Mutating a minibinder against a cyclophilin TM1367-like protein

The target was a cyclophilin TM1367-like domain-containing protein from unclassified Nitrososphaerota.

Target sequence, possibly one domain of the protein: MSAGSVSKVDLVLSLKGKALLNLELKRHLAPKTVGVIIRSLPLEGNAHMMGVSIAFMDTNLNAGGEKLRTQFKKGDVGFMASNSSICFFFEDVSAAKSMTLIGKITSNLDAVKEVKPGDIFSIIQAGT

Starting minibinder sequence: SSNPLPGETEAEARRDMRELRTLMRLIIEIMENIIKEKGLEKSERAKRIFRKYTRQLEEAFDQNGGAKTLLKILNAFIAEINQ

The predicted pose of the binder on its target:
Amino acid sequence: MSAGSVSKVDLVLSLKGKALLNLELKRHLAPKTVGVIIRSLPLEGNAHMMGVSIAFMDTNLNAGGEKLRTQFKKGDVGFMASNSSICFFFEDVSAAKSMTLIGKITSNLDAVKEVKPGDIFSIIQAGT
Amino acid sequence: SSNPLPGETEAEARRDMRELRTLMRLIIEIMENIIKEKGLEKSERAKRIFRKYTRQLEEAFDQNGGAKTLLKILNAFIAEINQ
């Protein structure tokens, strides 16, 4: 029996040389978008801040919007189809652009608050 | 009970091992950067702590530990090096 692999995917988010966080994607939230992300792992991209509330990671993913919303909570992870970025929310946000909710960070967020020019995010599917 | 074909299971296991080796490298890079930023490269205490936790990482990896176990070891290193 194939157990546990379909609805929730545990990943690691790396801010290279600085921090590692637990990242949980949920296929039920956005099956197509989450599927594209998982098939493309490992991912690496330039890290950015949008104000003080959102960090994001550039990707080359080809995914459209899926169950779009503008309301996000602290710890949420979204995908912004307009620029193909994975977004990490440090606070509750009413976003100016709608995004796909894809999961959450399940560990301490404080480590990603200090993103500087030249920093790199990566996402890997590491382990069991 | 359906067992996957040997080639299929072997390919999945190789990918999983590559991912865990990548995580190990990322963890060690963070540990090294912490020591460097604190100016502890020549500290005998820091060298001992670094060896202690790299040994724990290797043991956890060899015992099929997952990412959660490896990240717990990193957090323990951070706690001890900051004492």

All structures and binding effects described here were predicted by computation, and none was measured in an experiment.

Mutant 1. Glu19Trp, in the binder's first helix, came out behind the starting design in the prediction. The glutamate had rested against Gln125, on a strand of the target. With tryptophan there, the binder could not be placed reliably, so poor accommodation of the large ring was only a possible explanation. The starting design remained the baseline.

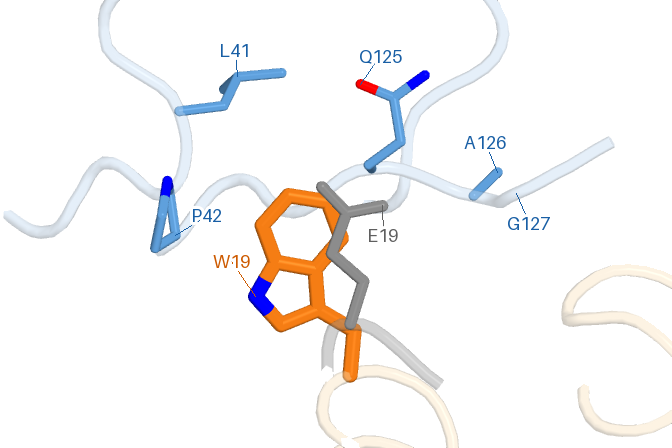
Binder mutation Glu19Trp, with the old side chain in gray, the new one in orange, and target residues including Gln125, Ala126 and Gly127 in blue. Each close-up shows one of several predicted models, with close polar atoms joined by dashes; some don't hold up in repeat predictions, and the text doesn't count them.

Mutant 2. Ala67Leu, in the binder's third helix, was expected to reduce affinity. The alanine had sat against Ala126 in a target loop, whereas the leucine version gave no dependable model of the complex. Alanine lets a helix approach another surface closely, and this spot may have lacked room for more. Ala67 stayed.

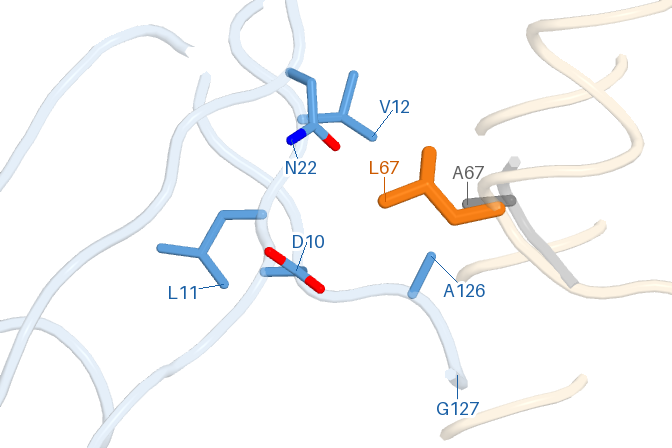
Ala67Leu, shown with target residues including Asp10, Val12, Asn22 and Ala126.

Mutant 3. With Asp16Arg, in the first helix, predicted affinity rose. The aspartate had made no consistent contact with the target, while the arginine lay against Gly127, near the end of the target chain. Its longer side chain probably bridged a gap that aspartate could not, although the reversal of charge may also have mattered. This mutant became the baseline.

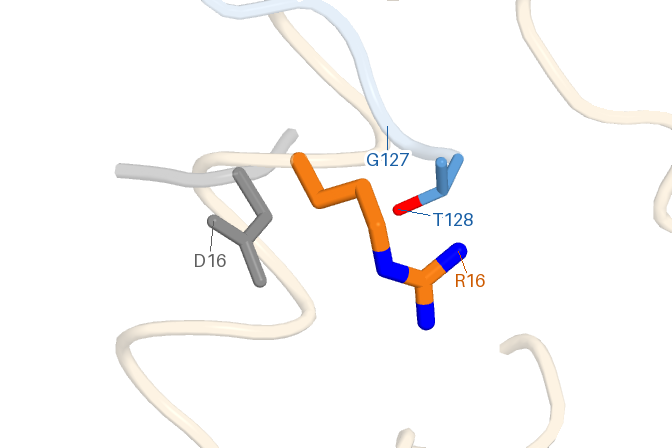
Asp16Arg beside target residues Gly127 and Thr128.

Mutant 4. Ile27Phe scored far below the new baseline. From the first helix, the isoleucine had touched the target's Leu20, a hydrophobic strand residue around which several binder side chains gathered. No trustworthy binding arrangement emerged for the mutant. Phenylalanine is also hydrophobic, so the likelier problem was the size and shape of its rigid ring.

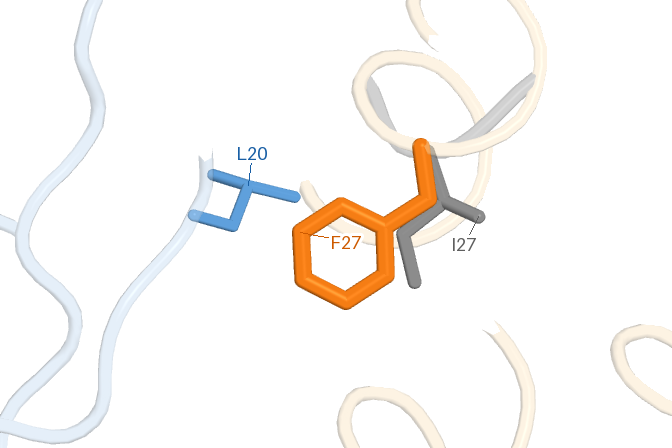
Ile27Phe overlaid on the baseline's pose, with target Leu20.

Mutant 5. Glu19Leu brought a predicted loss and was set aside. Leucine lay against target Gln125 just as glutamate had, so the contacts did not explain the difference. Exchanging a charged side chain for a greasy one offered no automatic benefit beside this polar residue.

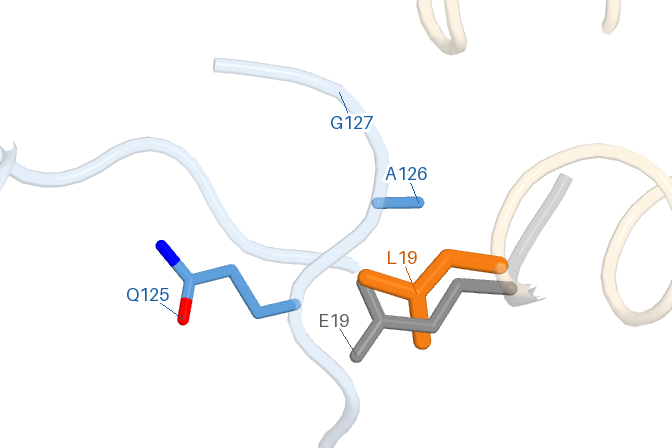
Glu19Leu with target residues Gln125, Ala126 and Gly127.

Mutant 6. Predicted affinity fell sharply with Ile27Arg. The mutation put a long, charged side chain where isoleucine had met target Leu20, and the binder's placement became uncertain. Burying a charge against a hydrocarbon surface is generally costly. Together with the phenylalanine result, this suggested that the site needed something both nonpolar and compact, and Ile27 was retained.

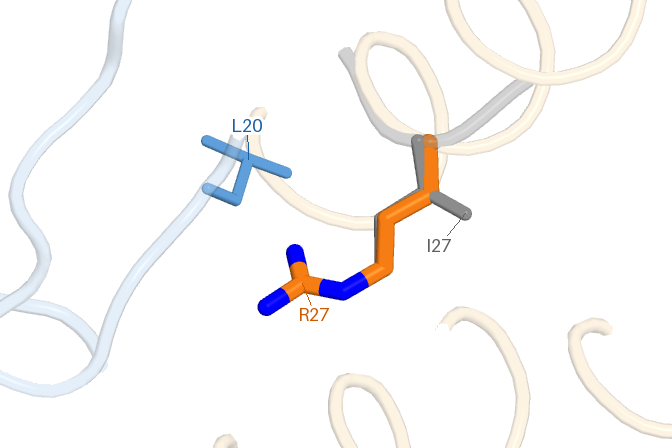
Ile27Arg superimposed on the baseline's pose, next to target Leu20.

Mutant 7. Leu23Ile, in the first helix, was expected to enhance affinity. In the baseline, the leucine had leaned on target Leu20, while the isoleucine met target Ile124 and Ala126. On the third helix, binder Leu71 also picked up target Leu21 and Asn22. Isoleucine is the same size as leucine but branches closer to the backbone, which may have let both helices settle more snugly. The mutation joined Arg16 in the baseline.

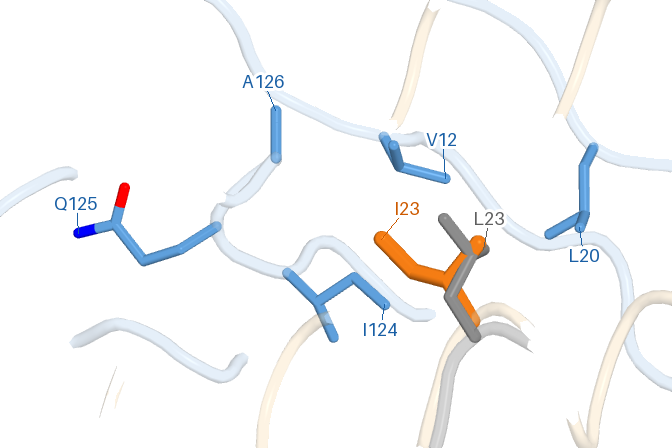
Leu23Ile among target residues including Val12, Leu20, Ile124 and Ala126.

Mutant 8. Asn33Glu produced a large predicted loss. This first-helix asparagine had formed a hydrogen bond to the backbone of Gly17, in a target loop. Glutamate only grazed that glycine, and binder Glu29 lost its contact with it too. An asparagine amide can donate a hydrogen bond to a backbone carbonyl and a charged glutamate cannot, which plausibly accounted for the drop. Asn33 was kept.

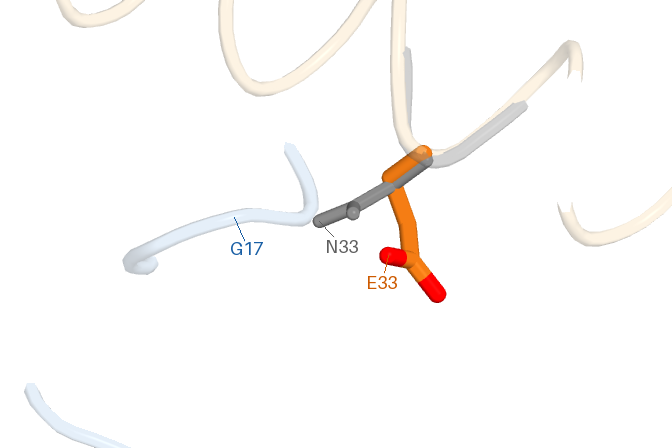
Asn33Glu next to target Gly17.

Mutant 9. Leu26Ile + Glu29Ile + Ile30Arg + Lys68Ile came out far behind in the prediction. In the baseline, binder Leu26 had touched target Leu20, Glu29 had touched target Gly17, and Ile30 had covered the target from Gly17 to Leu20. Lys68, on the third helix, had formed a salt bridge with target Asp10. The mutant had no reliable bound structure. A charge at position 30 and removal of the salt bridge were both reasonable suspects, but their effects could not be separated. None of the mutations was kept.

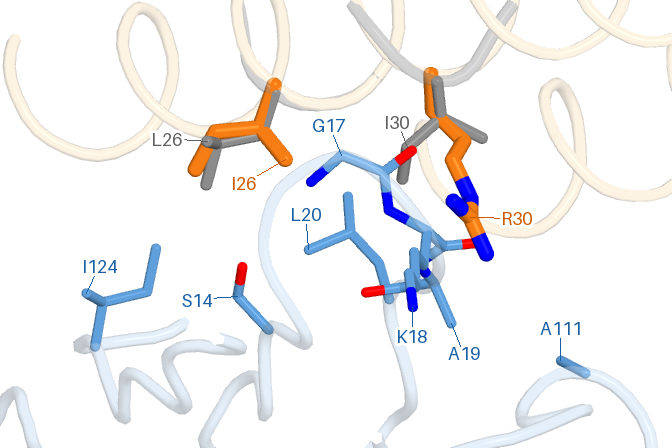
Ile30Arg and Leu26Ile laid onto the baseline's pose, with target residues including Gly17, Lys18, Ala19 and Leu20.

Mutant 10. Leu26Tyr + Glu29Arg + Ala67Gly + Leu74Phe was expected to reduce affinity greatly. Binder Leu26 and the third helix's Leu74 had both met target Leu20, and Glu29 had met target Gly17. Binder Ala67 had nestled against target Ala126, with a hydrogen bond between their backbones. The prediction settled on no convincing complex. The aromatic rings may have crowded target Leu20, or glycine may have loosened the helix, but no single mutation could be blamed. The baseline stood.

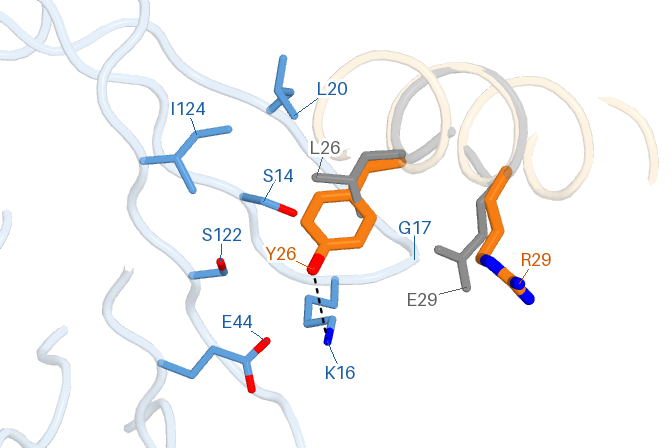
Leu26Tyr and Glu29Arg near target residues including Lys16, Gly17 and Leu20.

Mutant 11. Glu19Ile left predicted affinity about the same and was not carried forward. Isoleucine kept the contact with target Gln125 and added one with Gly127, while binder Arg15 gained a hydrogen bond to Gln125. These additions brought no net advantage. Leucine had fared worse here, though on an earlier baseline, so the two were not directly comparable.

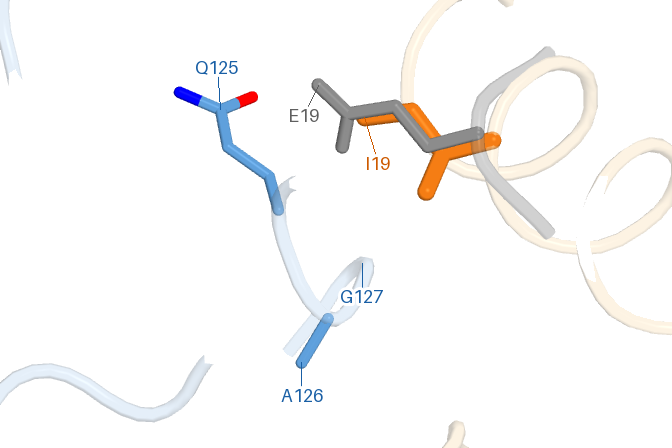
Glu19Ile alongside target residues Gln125, Ala126 and Gly127.

Mutant 12. Glu29Trp scored far below the baseline. Tryptophan still touched target Gly17 and also reached Lys16 in the same loop, but binder Leu74 came away from target Leu20. The bulky ring may have shifted the binder, trading hydrophobic packing for a less useful loop contact. Removing a negative charge near the target's lysine could also have hurt. Glu29 stayed.

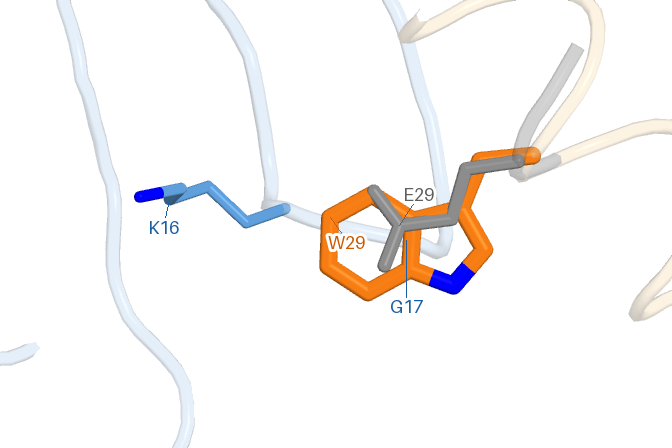
Glu29Trp with target residues Lys16 and Gly17.

Mutant 13. With Leu71Phe, predicted affinity fell. The ring preserved leucine's contacts with target Leu20, Leu21 and Asn22 and extended to Val12. Elsewhere on the third helix, however, Lys68 lost its salt bridge to target Asp10, and Leu74 lost touch with target Leu20. The larger side chain perhaps propped the helix away from the strands at its neighbours' expense, and it was not adopted.

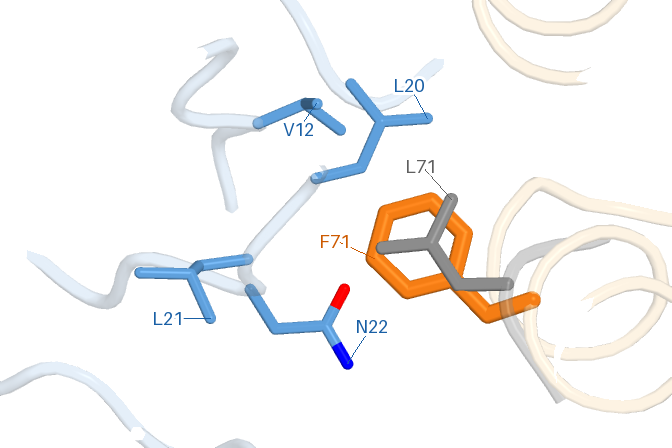
Leu71Phe facing target residues Val12, Leu20, Leu21 and Asn22.

Mutant 14. Arg16Tyr came out behind in the prediction. Arginine had by now been lying along target Gly127 and Thr128, whereas tyrosine sat against Ala126 and Gly127. New contacts from binder Glu19 to target Ile124 and from binder Lys68 to target Asp10 did not compensate. Having outranked both aspartate and tyrosine, arginine stayed, its flexible reach or positive charge apparently suiting the end of the target chain.

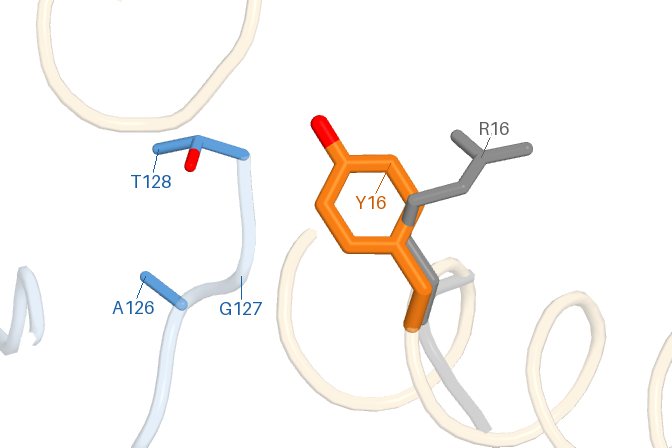
Arg16Tyr beside target residues Ala126, Gly127 and Thr128.

Mutant 15. Ile30Tyr led to a steep predicted loss and was dropped. Tyrosine held on to target Lys18, Ala19 and Leu20 and hydrogen-bonded to the Lys18 backbone, but gave up Gly17. Although binder Glu19 gained target Ile124, binder Ile23, Ile27 and Glu29 parted from target Ala126, Leu20 and Gly17, respectively. The pattern suggested that an oversized residue had disturbed the fit along the first helix, costing more than a hydrogen bond could repay.

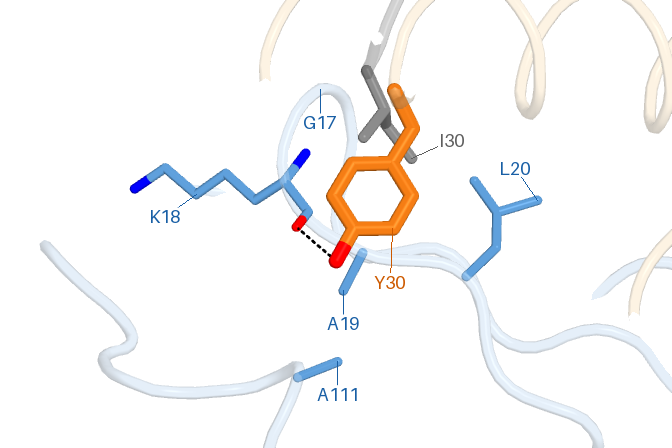
Ile30Tyr with target residues including Gly17, Lys18, Ala19 and Leu20.

Mutant 16. Ile30Val scored above the baseline. Valine, one carbon smaller, covered the same target stretch from Gly17 to Leu20. Binder Glu29 gained a salt bridge to target Lys16 and binder Lys68 pressed against target Asp10, although Ile23 lost target Ala126. In keeping with the tyrosine result, less bulk here may have allowed a closer fit. Val30 was carried forward with Arg16 and Ile23.

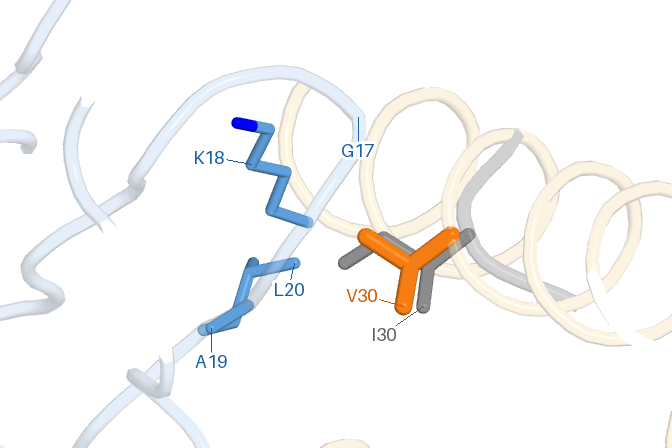
Ile30Val with target residues Gly17, Lys18, Ala19 and Leu20.

Mutant 17. Ser2Asn came out roughly level with the baseline in the prediction. Position 2 lay in a loop at the start of the binder, where neither side chain made lasting contact with the target. That fitted the neutral result, and serine remained.

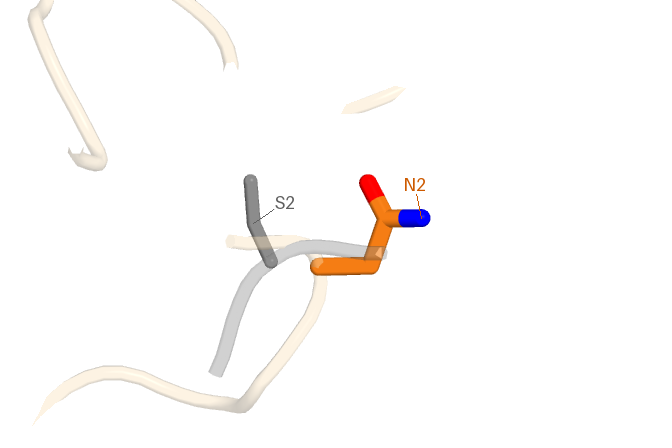
Ser2Asn, with no target residue near enough to be drawn.

Mutant 18. Ser2Val + Glu19Thr + Leu71Ile + Leu74Gln gave a predicted gain, and all four mutations were kept. Val2, like serine, had no regular partner on the target. Thr19 touched target Gly127 in place of Ile124 and Gln125, and Ile71 preserved leucine's contacts with target Val12, Leu20, Leu21 and Asn22. Gln74 stayed against target Leu20, reached Ala19 and formed a hydrogen bond to the Leu20 backbone. Binder Asn33 added packing against target Gly17, while Glu29 let go of target Lys16 and Gly17, and Lys68 lost its packing against target Asp10 but not its salt bridge. Glutamine's amide is well suited to bonding with a strand's exposed backbone, but the gain could be credited only to the combination.

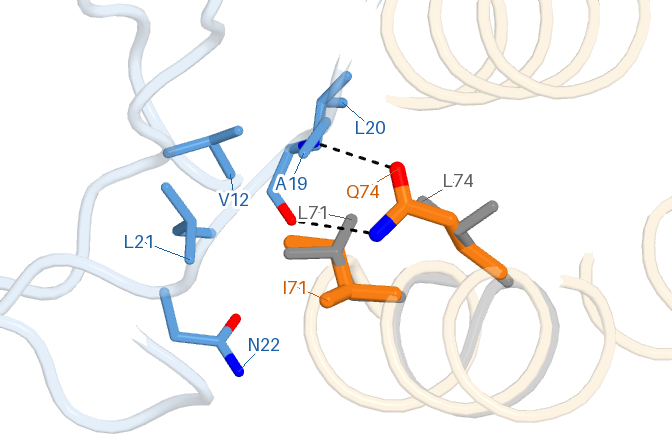
Leu71Ile and Leu74Gln with target residues Val12, Ala19, Leu20, Leu21 and Asn22.

Mutant 18 was the best design overall, with a confidently modelled interface and a predicted affinity far above that of the start. It carried Ser2Val + Asp16Arg + Glu19Thr + Leu23Ile + Ile30Val + Leu71Ile + Leu74Gln.

Final sequence: SVNPLPGETEAEARRRMRTLRTIMRLIIEVMENIIKEKGLEKSERAKRIFRKYTRQLEEAFDQNGGAKTLIKIQNAFIAEINQ

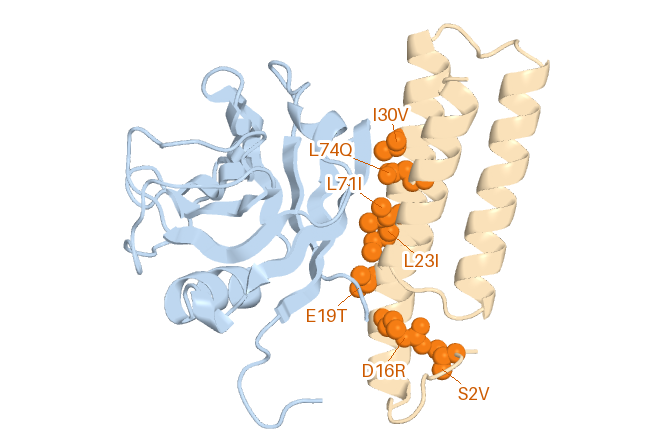
The whole final complex, with the target in pale blue, the binder in pale orange and the side chains that differ from the start as orange spheres.

The predictions favored a binder that surrounded the target's Leu20 and nearby strand residues with compact, aliphatic side chains. Binder Ile23, Leu26, Ile27 and Ile71 formed this centre, with Val30 beside them over target Gly17 to Ala19. Small differences in shape counted: isoleucine was preferred to leucine at position 23, and valine to isoleucine at 30.

Around that centre, the predictions favored binder Asn33 for its hydrogen bond to the target's Gly17 backbone, a long, positive Arg16 along target Gly127 and Thr128, and a small Ala67 against target Ala126. The best design also paired binder Lys68 with target Asp10 and binder Gln74 with the target's Leu20 backbone, though neither was tested alone. Binder position 19 accepted glutamate, isoleucine or, in combination, threonine, and position 2 appeared to matter little.

The changes to avoid, according to the predictions, were arginine at binder position 27, glutamate at 33, leucine at 19 or 67, and above all aromatic bulk. Rings came out behind at positions 16, 19, 27, 29, 30 and 71, even where they made new contacts. The modelled interface favored side chains that fitted their own site while leaving the rest of both helices seated on the target.